Residue replacements in a minibinder against a Pseudobdellovibrionaceae translational machinery protein

The target is a translational machinery protein from Pseudobdellovibrionaceae.

Target sequence: MKNVIVWLDSKEAFVFALKTTGTEKLHLKKESINHHRRHKKDIHVDSNAEHYYHELALRLNGTDRLLLLGPGLSKTHFKNYLETHDANGLAKKIIAVVSLEHVTENQILAAGHKCFKEYDLFHDSI

Starting minibinder sequence: SPSFEKAAARLAAFFKKNKSLKKKDLDHKAFEKILALQQEYGLSDDQAEELQAFYKILKKAAQ

Predicted starting complex, target first:
């Protein structure tokens, strides 16, 4: 069972893959992705957000349960992106989309562990 | 607790508005709603679990 937490806003995403051997972490910055594209001189404003979500989705391949966290609309936009562009059924793996302000990595992990525990309890009692 | 009572009333209203959804879709939205209510009203994890139990009662009563 591969549980993954993504905390994202419009500028960056933090990915935590929860494993029995520990937590694997990834930090993805939207500006770094778009900087490489601008070097090719083919820049479209609408495509910048889609490239950010595309790169994030590639890093989530093989996820069994996905939790989306963040302070603004990007978590909802990413869910919508997955629903319209996801050939691997990743959108169906989303257990919840939950607001979480800018906090520490330890607070993100604590929120994620709690949400997966509550999700298991919710579905065991129904 | 007054906060719990307000959150429970909000969950019951949510259930009434959404009870025509397919069971899987309703359960998914209810889980997200309970987490949102916990944040809004500052509920403990035990109180959030009480909301989960309350949701089960709402479903059983509607059968």
């Amino acid at each position: 069972m591969k549980n993954v937490i993504v905390w994202l806003d419009s500028k960056e995403a933090f990915v935590f893959a929860l494993k029995t051997t520990g937590t694997e972490k990834l930090h993805l910055k939207k500006e770094s992705i778009n900087h490489h594209r601008r070097h090719k001189k083919d820049i479209h404003v609408d495509s910048n957000a889609e490239h950010y979500y595309h790169e994030l989705a590639l890093r989530l391949n093989g996820t069994d349960r996905l939790l989306l966290l963040g302070p603004g609309l990007s978590k909802t936009h990413f869910k919508n992106y997955l629903e319209t562009h996801d050939a691997n059924g990743l959108a169906k793996k989303i257990i919840a989309v939950v607001s979480l302000e800018h906090v520490t990595e330890n607070q993100i992990l604590a929120a994620g562990h709690k949400c997966f525990k509550e999700y298991d309890l919710f579905h065991d009692s129904i | 607790s007054p906060s719990f009572e307000k959150a429970a009333a909000r969950l019951a209203a949510f259930f009434k508005k959404n009870k025509s959804l397919k069971k899987k879709d309703l359960d998914h939205k209810a889980f997200e709603k309970i987490l949102a209510l916990q944040q809004e009203y500052g509920l403990s994890d035990d109180q959030a679990e009480e909301l989960q139990a309350f949701y089960k009662i709402l479903k059983k009563a509607a059968q």

All structures are generated by a model, and all effects on binding are predicted by scoring those structures rather than measured.

1. The starting sequence serves as the working design, and the first variant applies D27I, H28W and L35Q in its helix 2 and Q52V in its helix 3. Binder D27 rests on target F122, H28 rests on target I95, and L35 grazes target A96, V98, K114 and C115. Binder Q52 lies against target F122 and hydrogen-bonds to target E118 and to the backbone of both. Predicted binding is greatly reduced, and the variant is dropped. It cannot be placed reliably on the target, so its contacts are unknown. Valine cannot supply the side-chain hydrogen bonds of glutamine, but any of the replacements could be responsible.

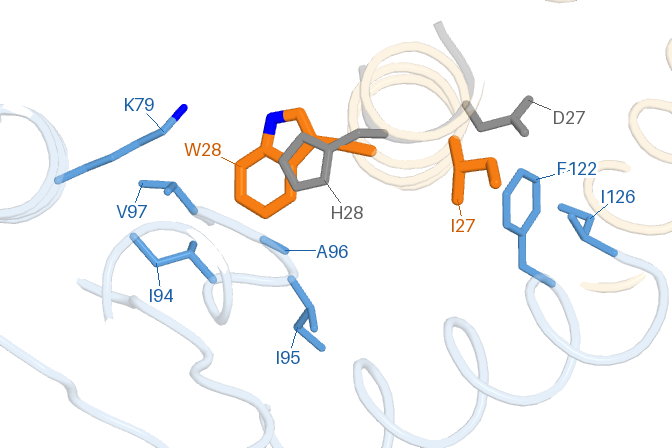
H28W and D27I near target I95, A96 and F122, with old side chains in gray, new ones in orange and target residues in blue. Dashes in these pictures mark polar contacts in a single prediction; the description keeps to bonds found in a majority of the models.

2. This variant combines H28F, F31Y, D45E and E49L. In helix 2, binder H28 contacts target I95, and F31 sits among target A96, E118, Y119 and F122. In helix 3, D45 meets target K114 and E49 meets target E118 and L121, with both binder acids near the like charge of E118. The variant is far inferior by the score and is not kept. No dependable binding arrangement emerges. One possibility is that the tyrosine hydroxyl suits the largely nonpolar surroundings of binder position 31 poorly.

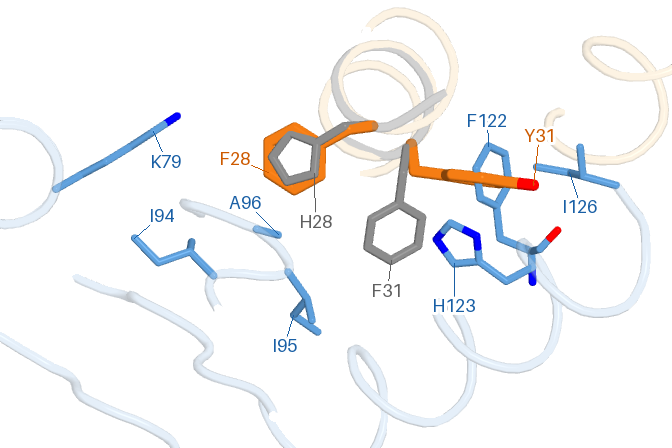
F31Y and H28F, superposed on the earlier design's pose, near target I95, A96 and F122.

3. H28Q is made alone, replacing the helix 2 histidine that lies against target loop residue I95. Predicted binding is improved, and the variant becomes the working design. Binder Q28 hydrogen-bonds to the backbone of target I94, and elsewhere binder D45 gains a salt bridge to target K114. The flexible amide probably reaches the loop backbone more readily than the histidine ring does.

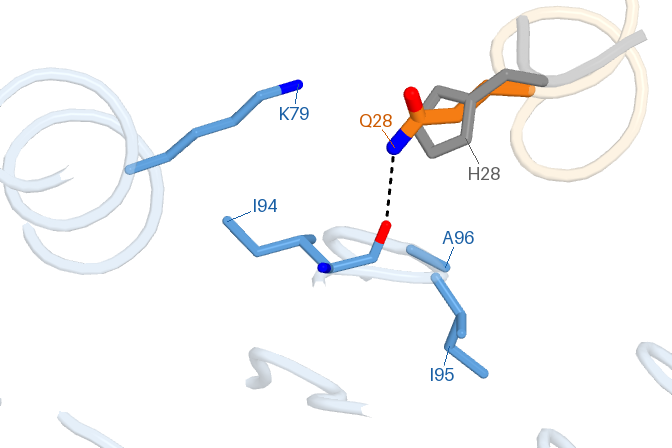
H28Q beside target K79, I94, I95 and A96.

4. E32Q, E49V and Q52F are introduced together. Binder E32 contacts target A96 and hydrogen-bonds to the backbone of V97 in the same strand. Binder E49 lies on target E118 and L121, and Q52 hydrogen-bonds to target E118 and F122. The combination is predicted to diminish binding and is set aside. Binder F52 lies across target E118, L121 and F122, and binder D27, Y55 and K56 gain contacts at the target's C-terminus. However, Q32 lacks the strand hydrogen bond, V49 only skims target L121, F31 leaves target A96, and Q38 loses its bond to target K114. These losses may outweigh the added packing.

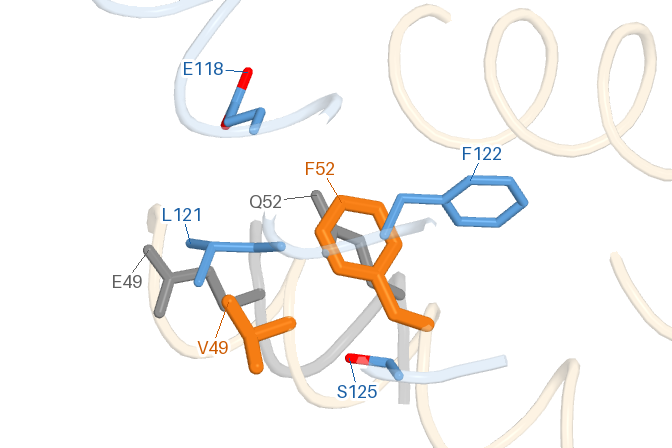
Q52F and E49V with target E118, L121, F122 and S125.

5. The replacements are D27Y, I34D and Q52H, all around target F122. Binder D27 now only brushes that residue, I34 packs against it, and Q52 both contacts it and bonds to its backbone. The set is predicted to be very harmful, so the working design stands. The model finds no trustworthy pose. An aspartate in place of isoleucine would put a charge beside an aromatic ring, a plausible but unisolated cause.

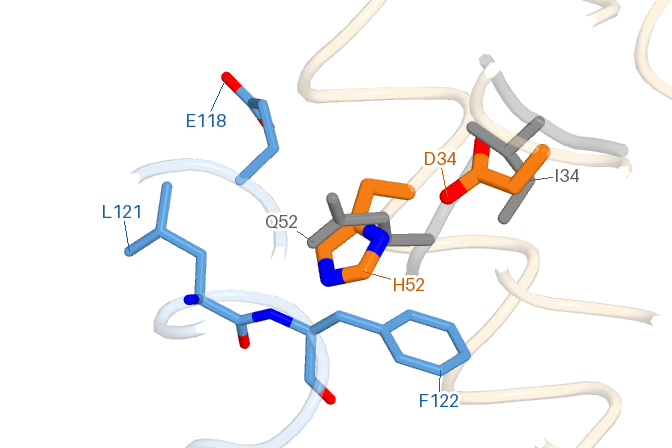
Q52H and I34D, overlaid on the earlier design's pose, with target E118, L121 and F122.

6. This variant carries E32R, D45A and K56R. Binder E32 bonds to the backbone of target V97, D45 pairs with target K114, and K56 rests on target I126. Predicted binding is sharply reduced, and nothing is carried forward. The placement of the binder is uncertain. Alanine cannot keep the salt bridge, and arginine reverses the charge at binder position 32, so either may contribute.

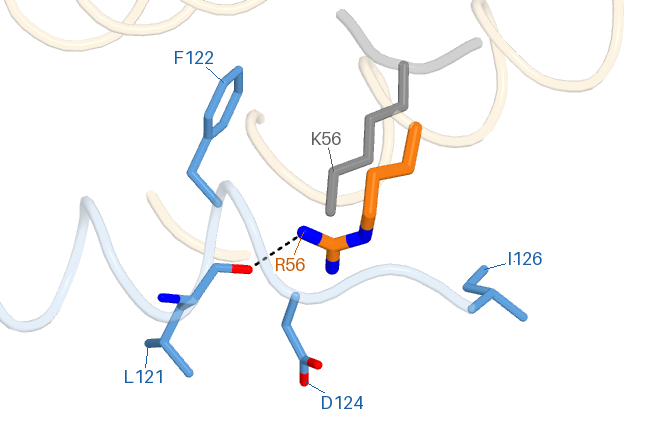
K56R near target L121, F122, D124 and I126.

7. E32D, Q52L, K56R and K59G are combined. Binder E32 holds the target strand at A96 and V97, Q52 bonds to target E118 and F122, and K56 touches target I126, while K59 has no lasting contact. By the score the variant is far inferior, and it is discarded. The binder adopts a different pose, with L52 on target G72 and L73, R56 bonded to the backbone of target P71, and D32 without a steady partner. Shortening residue 32 and removing the amide at 52 may weaken the hold on the original site.

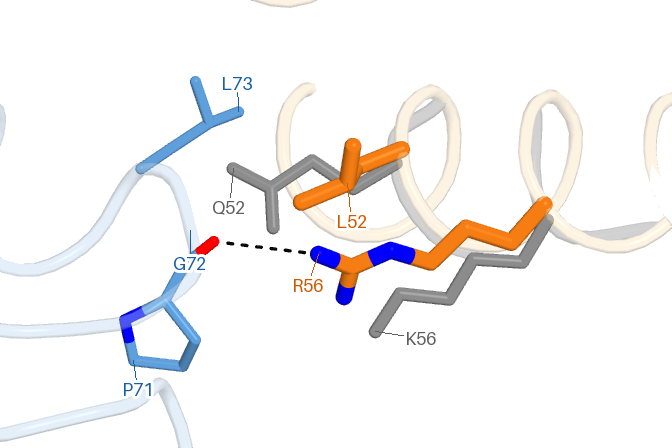
Q52L and K56R near target P71, G72 and L73, with the earlier binder superposed on the variant's pose.

8. Q38R, D45Y, E49Y and Q52M alter the surface facing the target helix. Binder Q38 and D45 make polar links to target K114, E49 lies on target E118 and L121, and Q52 bonds to target E118 and F122. Together they are predicted to diminish binding greatly and are not retained. Binder R38 forms a salt bridge with target E118 but sits near the positive K114. Both tyrosines contact target L121, and M52 covers target E118, L121 and F122. The added packing apparently fails to repay the lost polar links, which include the D45 salt bridge and a hydrogen bond from binder Q39 to the backbone of target S99.

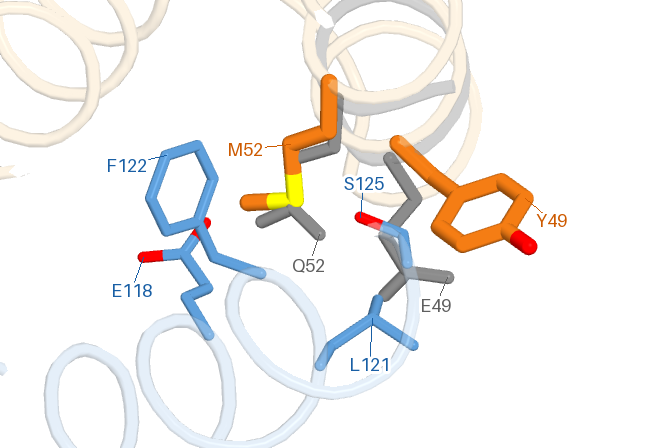
Q52M and E49Y with target E118, L121, F122 and S125.

9. D27Q, K56M and K59L fall at the edge of the interface. Binder D27 grazes target F122, K56 contacts target I126, and K59 has no regular partner. Predicted binding is much reduced, leaving the working design as it is. No reliable complex is obtained, and the light contacts of the original residues do not explain so large an effect.

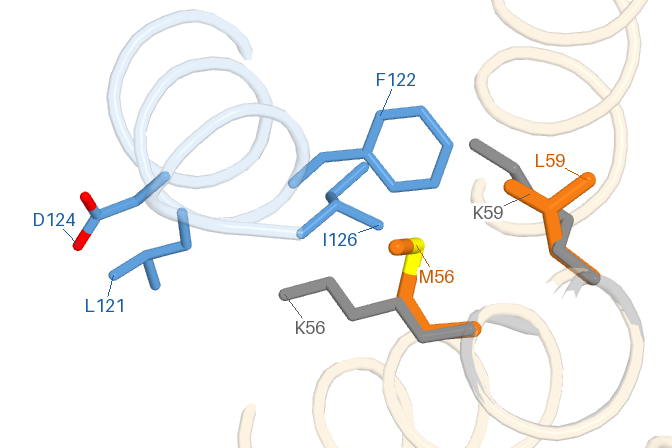
K56M and K59L, placed on the earlier design's pose, near target F122, D124 and I126.

10. F31Y is paired here with K24R and K56R. Binder F31 nestles among target A96, E118, Y119 and F122, K56 meets target I126, and K24 makes no stable contact. The variant is far inferior by the score and is dropped. Its pose is unresolved. Both arginines preserve charge, and variant 2 also contains F31Y, so suspicion falls on the added hydroxyl, although it is not tested alone.

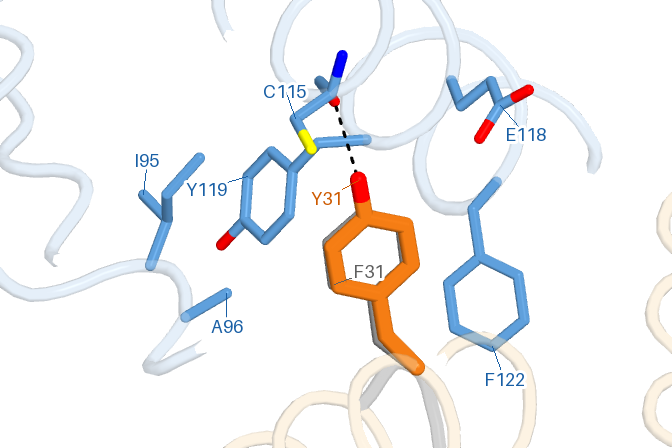
F31Y among target I95, A96, C115, E118, Y119 and F122.

11. This variant joins E32Q and Q52F with A48V. Binder E32 bonds to the backbone of target V97, Q52 bonds to target E118 and F122, and A48 in helix 3 has no persistent contact. The set is predicted to boost binding, and all of it enters the working design. Binder F52 spreads over target E118, L121 and F122, Q32 keeps the V97 hydrogen bond, and V48 lightly touches target E118. Binder F31 gains target C115, and D27 and Y55 gain target I126, although Q38 loses its bond to target K114. Variant 4 differs only in carrying E49V instead of A48V, which suggests that the shared replacements depend on their neighbors, perhaps paying off when the strand hydrogen bond survives.

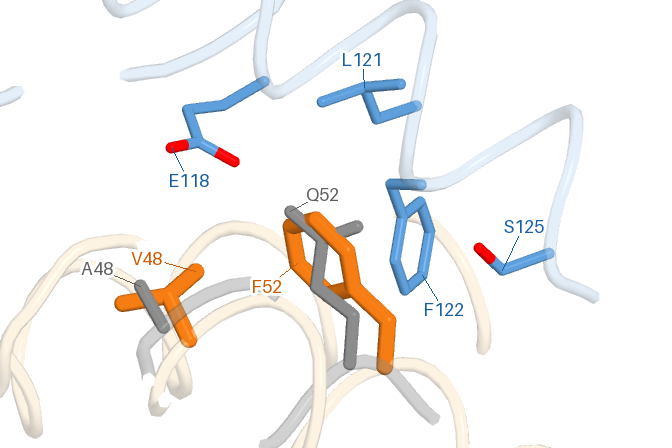
Q52F and A48V with target E118, L121, F122 and S125.

12. F14N, Q38K, E49V and K56R are applied. Binder F14 in helix 1 has no steady target contact, Q38 skims target K114, E49 touches target L121 near the negative E118, and K56 rests on target I126. The variant is superior by the score and becomes the working design. Binder K38 forms a salt bridge with target E118 despite the nearby K114, and V49 just reaches target L121. Binder R56 stays on target I126, I34 gains packing on target F122, and N14 remains off the interface. Adding a positive charge and removing a negative one near target E118 is a likely benefit, though no replacement is isolated, and E49V and K56R also occur in inferior variants.

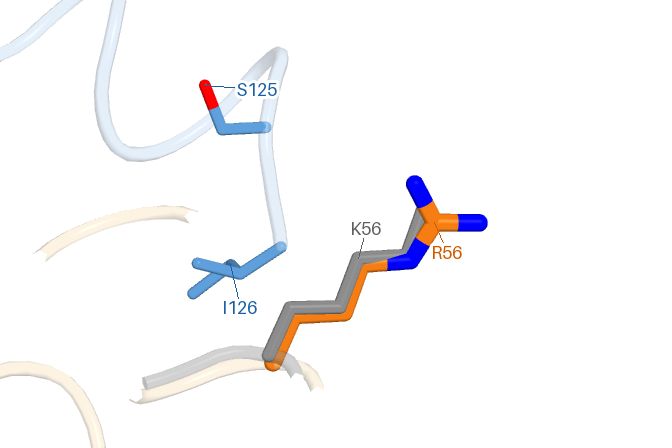
K56R beside target S125 and I126.

13. F52W alone enlarges the binder ring that covers target E118, L121 and F122. The replacement is predicted to be very harmful, and phenylalanine is retained. Binder W52 keeps target L121 and F122 but loses E118. In helix 2, binder Q28 and F31 lose their hold on target I95, which Q32 now engages. The bulkier indole seems to fit poorly and to shift the binder along the site.

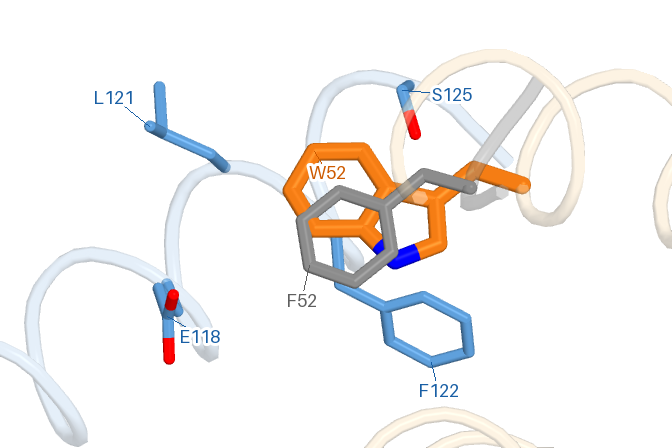
F52W with target E118, L121, F122 and S125.

14. Q32Y, I34M, Y55F and K59L are made together. Binder Q32 bonds to the backbone of target V97, I34 and Y55 contact target F122, and Y55 also meets target I126, which K59 brushes. Predicted binding is greatly reduced, and the variant is not adopted. The model cannot settle on a placement. Loss of the amide at binder position 32 may matter, but its share cannot be separated from the rest.

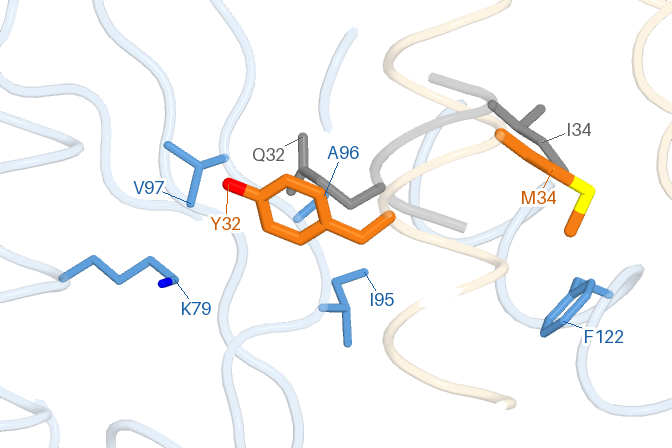
Q32Y and I34M near target I95, A96, V97 and F122.

15. K59F replaces a helix 3 lysine that has only glancing contact with target I126. Predicted binding is essentially unchanged, and the working design keeps lysine. Binder F59 finds no lasting partner, and F31 loses contact with target A96. Position 59 probably lies too far out for an aromatic ring to add useful packing.

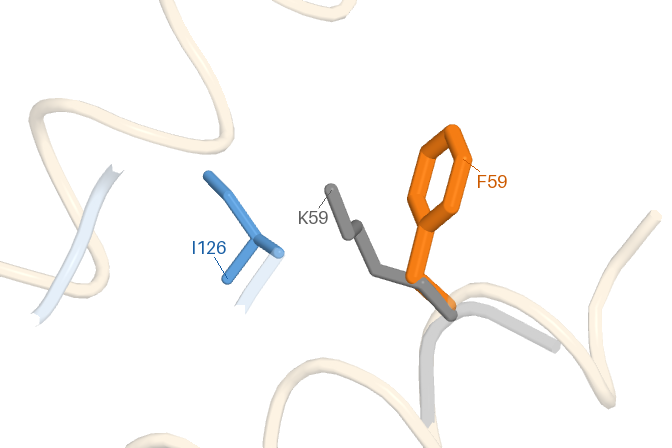
K59F near target I126.

16. This variant comprises A30L, F31L and F52I. Binder A30 grazes target F122, F31 sits among target I95, A96, C115, E118, Y119 and F122, and F52 covers target E118, L121 and F122. The variant is far inferior by the score and is rejected. No credible pose is available. Smaller branched side chains may fail to replace the broad faces of the rings, or L30 may crowd target F122.

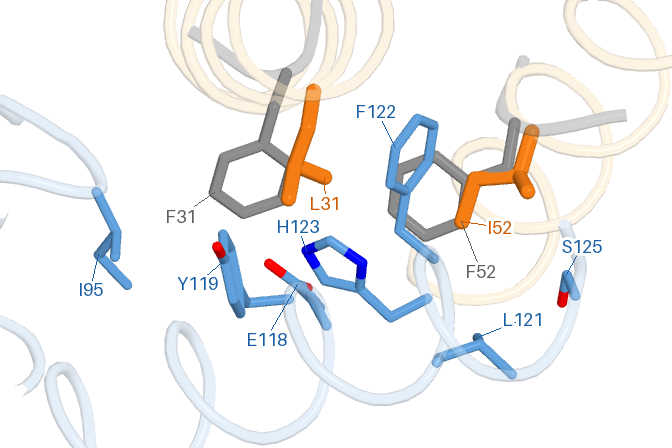
F31L and F52I with target I95, E118, Y119, L121 and F122.

The best design overall is variant 12, which carries F14N, H28Q, E32Q, Q38K, A48V, E49V, Q52F and K56R. It is far superior to the starting design by the score, and its interface is predicted with confidence.

Final sequence: SPSFEKAAARLAANFKKNKSLKKKDLDQKAFQKILALKQEYGLSDDQVVELFAFYRILKKAAQ

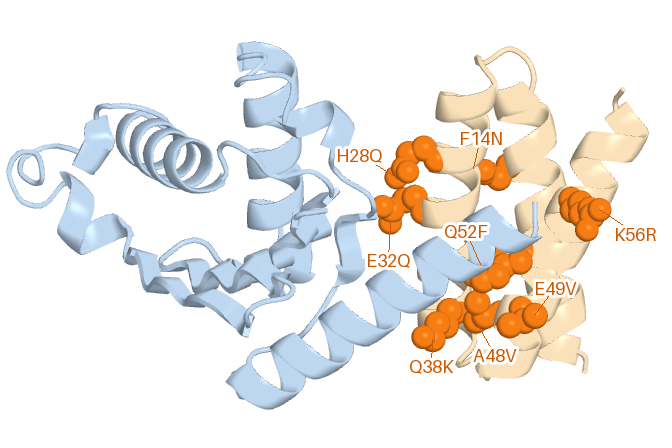
The whole final complex, with the target in pale blue, the binder in pale orange and the side chains that differ from the start as orange spheres.

The predictions favor a binder that surrounds target F122 and its helical neighbors with nonpolar surface. Phenylalanines at binder positions 31 and 52 form the center, supported by I34 and Y55, while binder D27, Y55 and R56 cover target I126. Along the target's loop and strand, glutamines at binder positions 28, 32 and 39 supply hydrogen bonds to the backbone of I95, V97 and S99, with only the benefit of Q28 shown in isolation. The favored charges are complementary, with binder K38 facing target E118, binder D45 facing target K114, and a neutral residue at binder position 49.

The predictions disfavor tryptophan at binder position 52 and show no gain from phenylalanine at 59. Less certainly, because the evidence comes from combined replacements, they argue against tyrosine or leucine at 31, an acid at 34, and trading the strand hydrogen bonds or the D45 salt bridge for extra bulk.